Researcher: The target is a probable chorismate pyruvate-lyase from Psychromonas: MFNQLLNIAASTQWQANISTQHCTQQVLSWLLDDSSLTNKLEGQCQEFNVQVKQQLNTNSTESTLSPYFPYPEKVLVREVLLYCDGVAHVFAQTEIPYSTLSDAQEKLANLGSESLGRVLFKNATLQRSKIEIAEFNIGSEIHAFSESLQQTCQHSLWARRSVFYIENKPLLVSEVFLPASGIYK

The starting binder is a nanobody, numbered sequentially along its chain: QLQLQESGPGLVKPSETLSLTCTVSGGSVSDKNAINRWIRQPPGKGLEWIGHIYHSGETYWNPSLENRVTISVDTSKNQFSLKLSSVTAADTAVYYCARWVKKPDGNGFEPVWYRGQGTLVTVSS

The predicted pose of the binder on its target:
């Protein structure tokens, strides 16, 4: 049932300025951490693994890149699950425009199960936009996906996204914290 | 305020080369934080990406148009240009230049889009 791209843009409002009144410090420490999420997870578990859920080409008119690229463009979409000790903690969706893909294709071909986030944060030209935050309610596609992973919960799922720039070329990274994540503990 | 203005002939004969120029004001065409783009909208259809060019001269094109597209920059006139060769009636469209700019915002960078008004180019004998 979940062998298509998950739509994480259309069903929610992304916001750059989230009030601390609506989030605990635990939640904010995860959402607003501008360091590598891969490194943070790796440091908090004994066995870290990346599972590639799906990687395919699509047009940006049907992707989360639309607010940043309001005109159609071919993009590569990569969806992964970040596993900590055999349990999925984060669903990540990366959207790489065709022009960015041309320079990154050899790096992507050599990723295998390597986290794209780890590769990005080692690049000396890396820059990023501010972090945008969203909530995915019960009933959303990503919330239903978490249930398919045997992770049920009675709360919404937190998500964040940023535009990253490598050699001044943009790509969008979105991360949804699944119920097993430490953000909920 | 950054502005973009398309210019060029509104009528082009089949098999000839469509040539358009975009004049940038309120910013530099060679800004390393910008991507300069061409897009079009054929009658009754959605927008179609043609291609874009970076400050370095590095260019990218829609694969369906790649053999016919040339995009260039003239820094002395603060302009970038599109040439589309061997046009047919299918190339009739409103052509827009557009520009994406990475702007500093706090401790990070935010994307901002600009678009010209568009210019109709008709391919007809």
């Amino acid at each position: 049932m979940f062998n298509q791209l998950l739509n994480i843009a259309a069903s929610t409002q992304w916001q750059a300025n989230i009030s601390t009144q609506h989030c605990t410090q635990q939640v904010l420490s995860w959402l607003l951490d501008d360091s590598s999420l891969t490194n943070k997870l790796e440091g908090q578990c004994q066995e870290f693994n990346v599972q590639v859920k799906q990687q395919l080409n699509t047009n940006s008119t049907e992707s989360t890149l639309s607010p940043y690229f309001p005109y159609p463009e071919k993009v590569l979409v990569r969806e992964v699950l970040l596993y900590c000790d055999g349990v999925a903690h984060v669903f990540a969706q990366t959207e790489i425009p065709y022009s960015t893909l041309s320079d990154a294709q050899e790096k992507l071909a050599n990723l295998g199960s390597e986290s794209l986030g780890r590769v990005l944060f080692k690049n000396a030209t890396l820059q990023r936009s501010k972090i945008e935050i969203a909530e995915f309610n019960i009933g959303s596609e990503i919330h239903a996906f978490s249930e398919s992973l045997q992770q049920t919960c009675q709360h919404s799922l937190w998500a964040r996204r940023s535009v990253f720039y490598i050699e001044n070329k943009p790509l969008l990274v979105s991360e949804v914290f699944l119920p097993a994540s430490g953000i909920y503990k | 305020q950054l502005q973009l203005q398309e210019s060029g002939p509104g009528l082009v004969k089949p098999s000839e080369t469509l040539s358009l120029t975009c004049t940038v004001s309120g910013g530099s065409v060679s800004d390393k934080n910008a991507i300069n783009r061409w897009i079009r909208q054929p009658p009754g259809k959605g927008l179609e990406w043609i291609g874009h060019i970076y400050h370095s001269g590095e260019t990218y094109w829609n694969p369906s148009l790649e053999n016919r597209v040339t995009i260039s920059v003239d820094t002395s006139k603060n302009q970038f240009s599109l040439k589309l060769s061997s046009v047919t009636a299918a190339d009739t469209a409103v052509y827009y230049c557009a520009r994406w700019v990475k702007k500093p915002d706090g401790n990070g960078f935010e994307p901002v889009w600009y678009r010209g008004q568009g210019t109709l180019v008709t391919v007809s004998s």

Modeller: All structures and binding outcomes here are computed predictions, and none has been measured.

Researcher: What is the predicted effect of p.Tyr54Phe on binding?

Modeller: Neutral. Tyr54, in the binder's CDR2, rests against target Lys169. Phenylalanine keeps that contact and adds target Ser99, while binder Tyr60 loses its hydrogen bond to Lys169. The hydroxyl at 54 seems dispensable, and the start remains the best design so far.

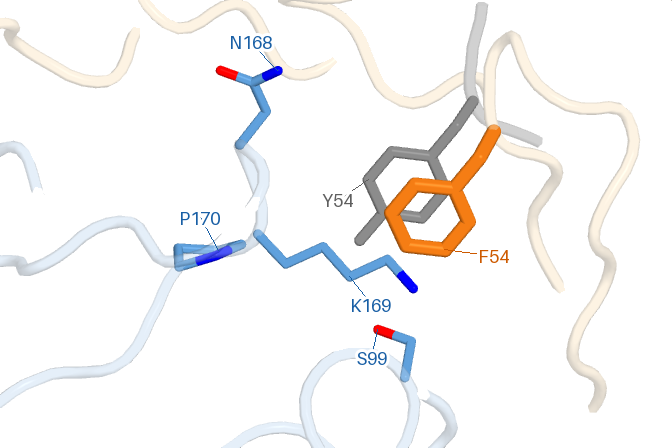
The p.Tyr54Phe site, with the old side chain gray, the new one orange, and target Ser99, Asn168, Lys169 and Pro170 blue. In every panel, a dashed line is a polar contact in that particular model; the text follows the consensus of the predictions, so the two can differ.

Researcher: How does p.Asn33Leu affect binding strength?

Modeller: Predicted strength falls sharply. Asn33 in CDR1 only grazes target Asn168, yet the leucine design cannot be placed reliably on the target. So light a contact does not explain so large a loss.

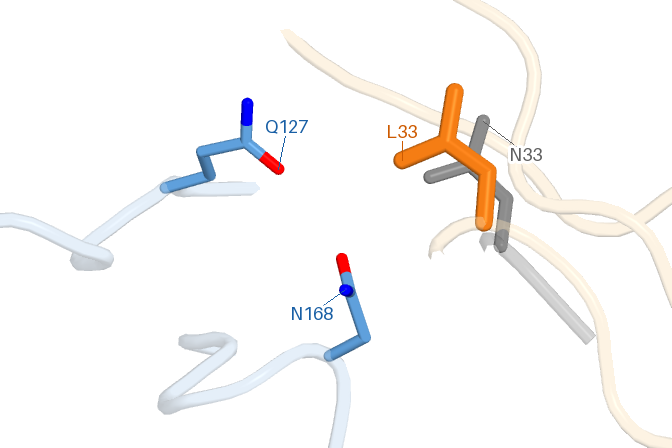
The p.Asn33Leu substitution beside target Gln127 and Asn168.

Researcher: Does p.Tyr54Leu show enhanced predicted affinity over the best design so far?

Modeller: No, greatly diminished, with no dependable binding arrangement. Tyrosine and phenylalanine both lie against target Lys169, which suggests that a flat ring suits the lysine's hydrocarbon stem better than a branched side chain does.

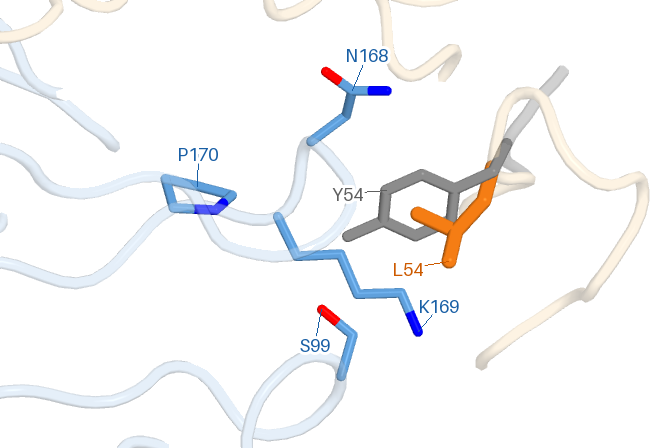
The p.Tyr54Leu design laid onto the earlier pose, near target Ser99 and Lys169.

Researcher: What does p.Lys102Tyr + p.Phe109Tyr do to the interaction?

Modeller: It loosens the modelled interaction severely, leaving the binder's placement uncertain. In CDR3, Lys102 normally hydrogen-bonds to target Gln127 and Asn168, while Phe109 sits against target Gln127 and Tyr165. The pair removes a flexible, charged donor and adds a hydroxyl to a contacting ring; either could be responsible.

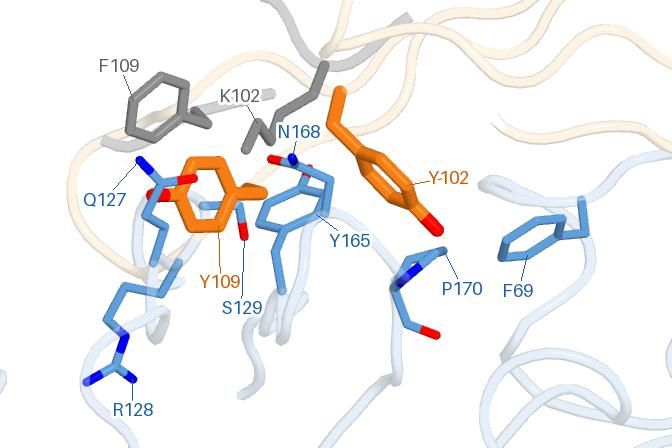
The p.Lys102Tyr + p.Phe109Tyr design laid onto the earlier pose, near target Gln127, Tyr165 and Asn168.

Researcher: Is binding lost with p.Trp100Tyr?

Modeller: Yes, predicted binding declines steeply. Trp100 in CDR3 covers target Tyr165 and Pro170, both in strands, and tyrosine yields no convincing complex. Its smaller, more polar ring probably covers this patch less well.

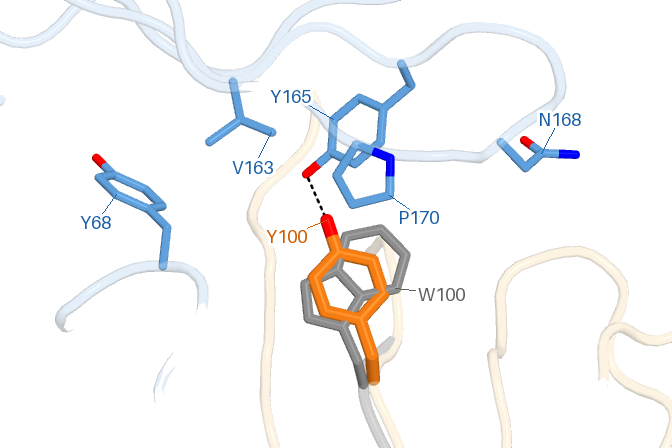
The p.Trp100Tyr substitution with target Tyr68, Val163, Tyr165 and Pro170.

Researcher: How is p.Gly108Tyr expected to affect binding?

Modeller: Positively. Gly108 in CDR3 only brushes target Arg128, whereas tyrosine lies along Arg128, Ser129 and Lys130. The ring appears to use loop surface that glycine, lacking a side chain, cannot reach. This becomes the best design so far, and Tyr108 is carried forward.

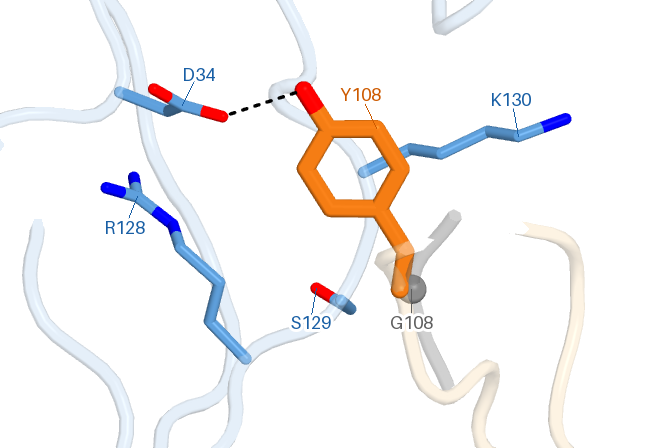
The p.Gly108Tyr substitution with target Asp34, Arg128, Ser129 and Lys130.

Researcher: What is the impact of p.Tyr60His + p.Lys102Leu on binding strength?

Modeller: Computed strength decreases greatly, and no reliable complex emerges. Tyr60 in CDR2 normally touches target Ser99 and hydrogen-bonds to target Lys169, which the shorter histidine may not reach. Leucine cannot reproduce Lys102's hydrogen bonds to target Gln127 and Asn168. This design cannot separate the two effects.

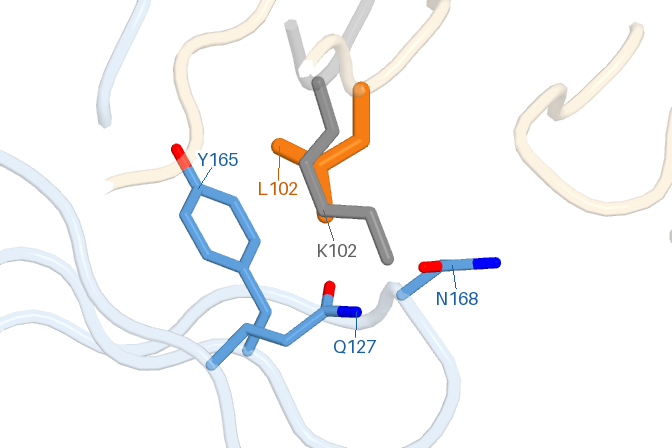
The p.Lys102Leu part of the pair, with target Gln127, Tyr165 and Asn168.

Researcher: Does p.Lys102Leu alone enhance affinity over the best design so far?

Modeller: No, predicted affinity is much diminished, and the placement is again uncertain. Leucine might mimic the lysine stem against target Tyr165, but it lacks the amino group that bonds to Gln127 and Asn168, so that polar tip probably matters. This substitution suffices for a large loss, leaving the effect of p.Tyr60His unknown.

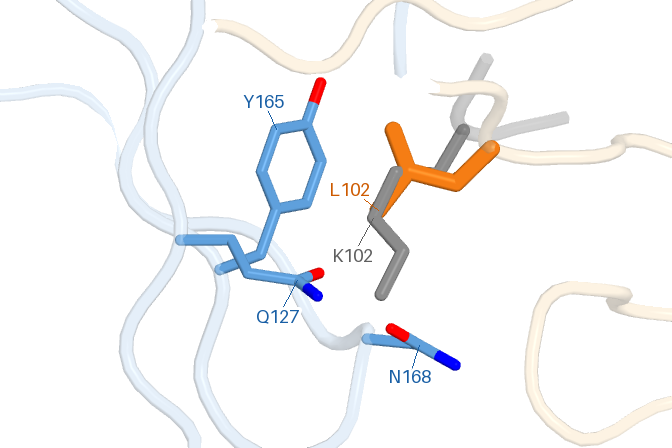
The p.Lys102Leu substitution alone, with target Gln127, Tyr165 and Asn168.

Researcher: Say what p.Phe109Trp does to the interaction.

Modeller: It tightens the predicted interaction. Like phenylalanine, tryptophan rests on target Gln127 and Tyr165, and the backbone hydrogen bonds with target Arg128, Ser129 and Tyr165 persist. Binder Lys102 also gains a packing contact with target Asn168. The larger ring plausibly fills the same site more fully. Trp109 joins Tyr108 in the best design so far.

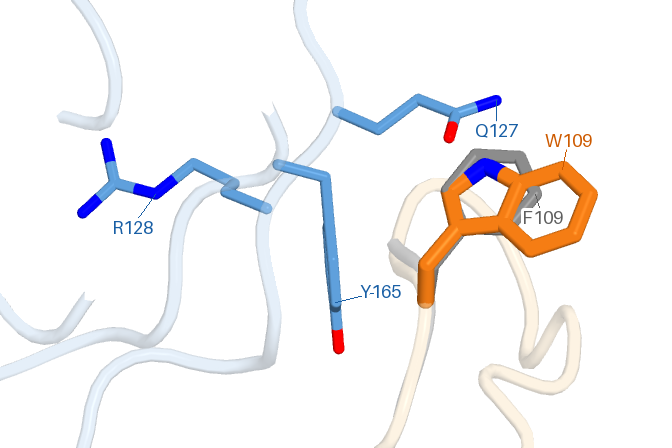
The p.Phe109Trp substitution with target Gln127, Arg128 and Tyr165.

Researcher: Is binding lost with p.Trp113Asp?

Modeller: Yes, modelled binding declines. Trp113 in CDR3 leans on target Pro70 and Tyr71, while aspartate makes no lasting contact. A short, charged group seems a poor partner for those rings. Binder Arg37 also loses its salt bridge to target Glu73, and binder His52 its hydrogen bond to target Ser99.

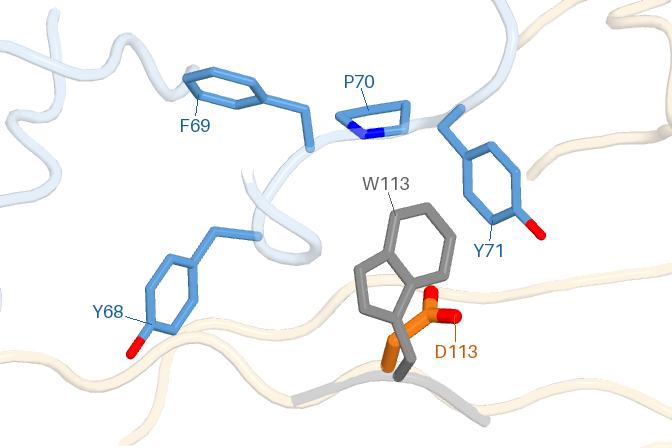
The p.Trp113Asp substitution beside target Tyr68, Phe69, Pro70 and Tyr71.

Researcher: What is the computed effect of p.Lys103Val on binding?

Modeller: Neutral. Neither residue at this CDR3 position engages the target consistently, which may be why removing the charge matters little. Binder Ala98 picks up a contact with target Tyr71 without evident benefit, so Lys103 stays.

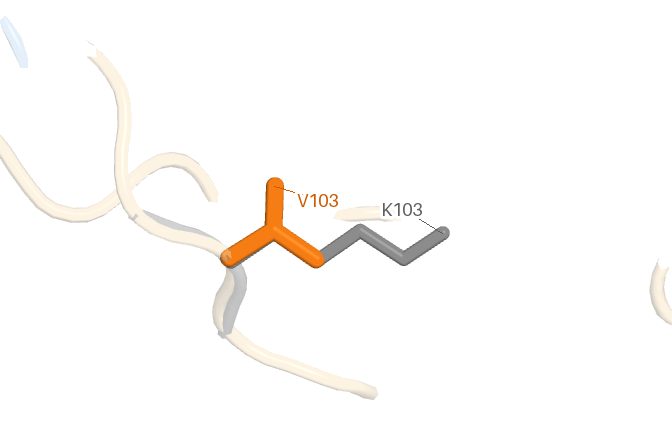
The p.Lys103Val site, with no target residue near enough to draw.

Researcher: Identify the impact of p.Glu110Tyr on binding strength.

Modeller: Predicted strength decreases. Glu110 in CDR3 fits against target Ser129 and Lys130 and hydrogen-bonds to the latter's backbone. Tyrosine merely skims target Ser129 and Tyr165, and binder Asp105 loses its salt bridge to Lys130. The carboxylate likely helps hold CDR3 against this loop in a way the bulky ring cannot.

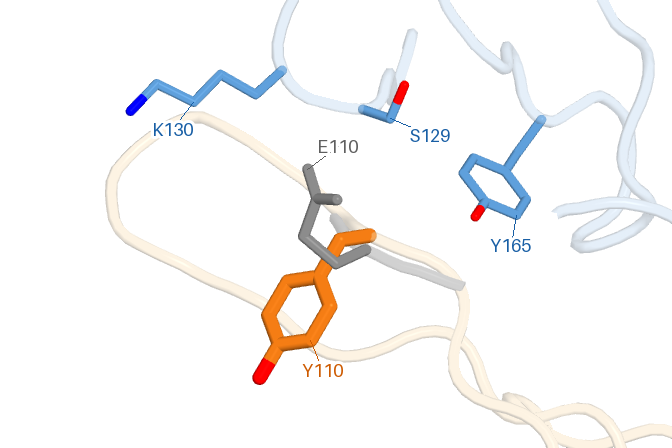
The p.Glu110Tyr substitution with target Ser129, Lys130 and Tyr165.

Researcher: Does p.Arg37Val show enhanced affinity over the best design so far?

Modeller: No, predicted affinity is comparable. The salt bridge from Arg37 in CDR1 to target Glu73 gives way to faint contact with target Pro70. Binder Ile39 and Leu47 leave target Tyr71, and binder His52 loses its bond to target Ser99. In possible compensation, binder Ile35 and Trp100 reach Pro70, and Leu47 meets target Leu65. Arg37 stays.

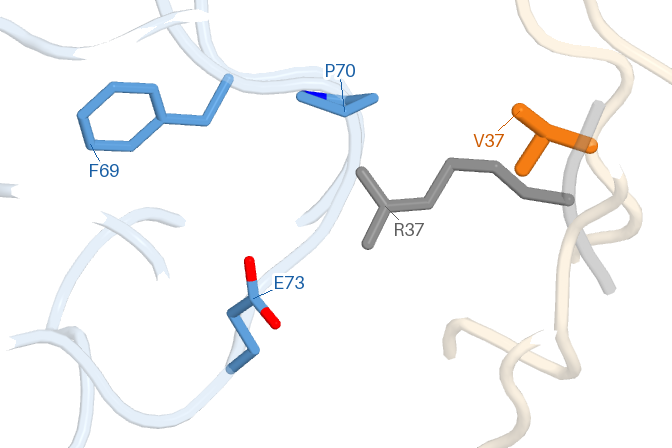
The p.Arg37Val substitution with target Phe69, Pro70 and Glu73.

Researcher: What does p.Trp113Val do to the interaction?

Modeller: Nothing notable; the modelled interaction holds. Valine trades tryptophan's contacts with target Pro70 and Tyr71 for target Tyr68. Given the decline with aspartate, nonpolar character seems to matter more here than size. The best design so far keeps Trp113.

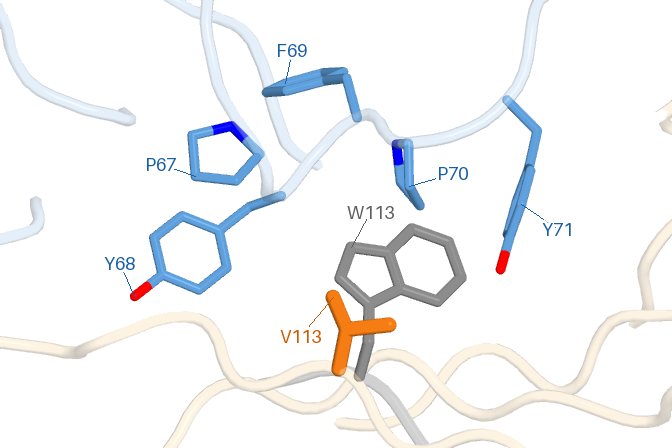
The p.Trp113Val substitution beside target Pro67 through Tyr71.

Researcher: Is binding lost with p.Glu58Asp?

Modeller: No, it is predicted to be preserved. Glu58 in CDR2 forms a salt bridge with target Lys169, which the shorter aspartate hardly reaches. That bridge apparently contributes little, and the substitution is not carried forward.

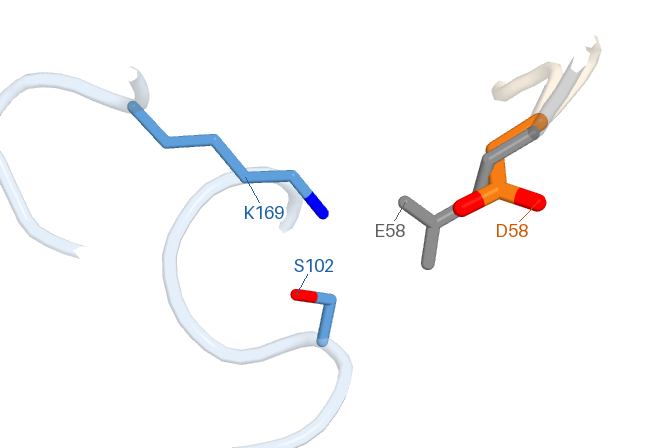
The p.Glu58Asp substitution with target Ser102 and Lys169.

Researcher: What is the predicted effect of p.Trp109Ser on binding?

Modeller: Negative, and strongly so. Serine lacks the ring that lies on target Gln127 and Tyr165, and the design finds no trustworthy fit. Its backbone could in principle make the same hydrogen bonds, so the order of tryptophan, phenylalanine, then serine points to side-chain surface as the difference.

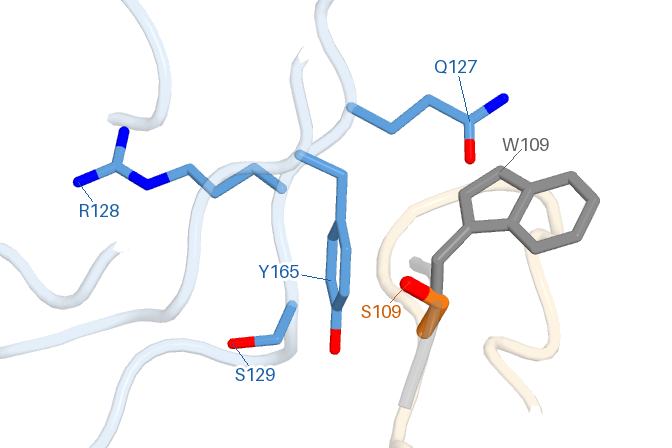
The p.Trp109Ser substitution with target Gln127, Arg128, Ser129 and Tyr165.

Researcher: How does p.Tyr54Phe + p.Arg99Tyr affect binding strength?

Modeller: Predicted strength increases, and both are kept. Phe54 again adds target Ser99 to its contact with Lys169, while CDR3 position 99 has no persistent target contact before or after. The contacts therefore do not explain the gain. Although p.Tyr54Phe alone is neutral in the starting design, p.Arg99Tyr never appears alone, so the credit belongs to the pair.

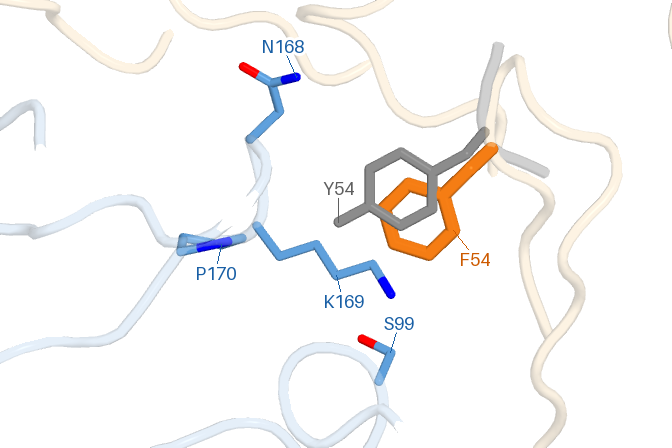
The p.Tyr54Phe part of the pair, with target Ser99, Asn168, Lys169 and Pro170.

Researcher: Which design is best overall?

Modeller: The one carrying p.Tyr54Phe + p.Arg99Tyr + p.Gly108Tyr + p.Phe109Trp. It is predicted to bind far better than the start, with a confidently modelled interface: QLQLQESGPGLVKPSETLSLTCTVSGGSVSDKNAINRWIRQPPGKGLEWIGHIFHSGETYWNPSLENRVTISVDTSKNQFSLKLSSVTAADTAVYYCAYWVKKPDGNYWEPVWYRGQGTLVTVSS

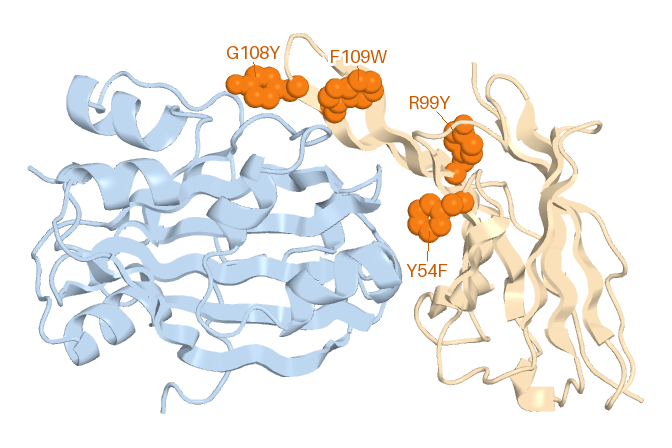
The whole final complex, with the target pale blue, the binder pale orange and side chains that differ from the start as orange spheres.

Researcher: What does this target want from a binder?

Modeller: The predictions favor a CDR3 that covers the target's Gln127 to Lys130 loop and the neighbouring Tyr165 and Pro170. That means tryptophan at binder positions 100 and 109 and tyrosine at 108, supported by hydrogen bonds from Lys102 and Glu110. They also favor an aromatic ring at 54 against target Lys169, best as phenylalanine paired with binder Tyr99, and a nonpolar residue at 113 beside target Tyr68 to Tyr71.

Binder positions 37, 58 and 103 tolerate the substitutions tried. The predictions argue against shrinking the rings at 100 and 109, placing leucine at 33, 54 or 102, and introducing tyrosine at 110 or aspartate at 113.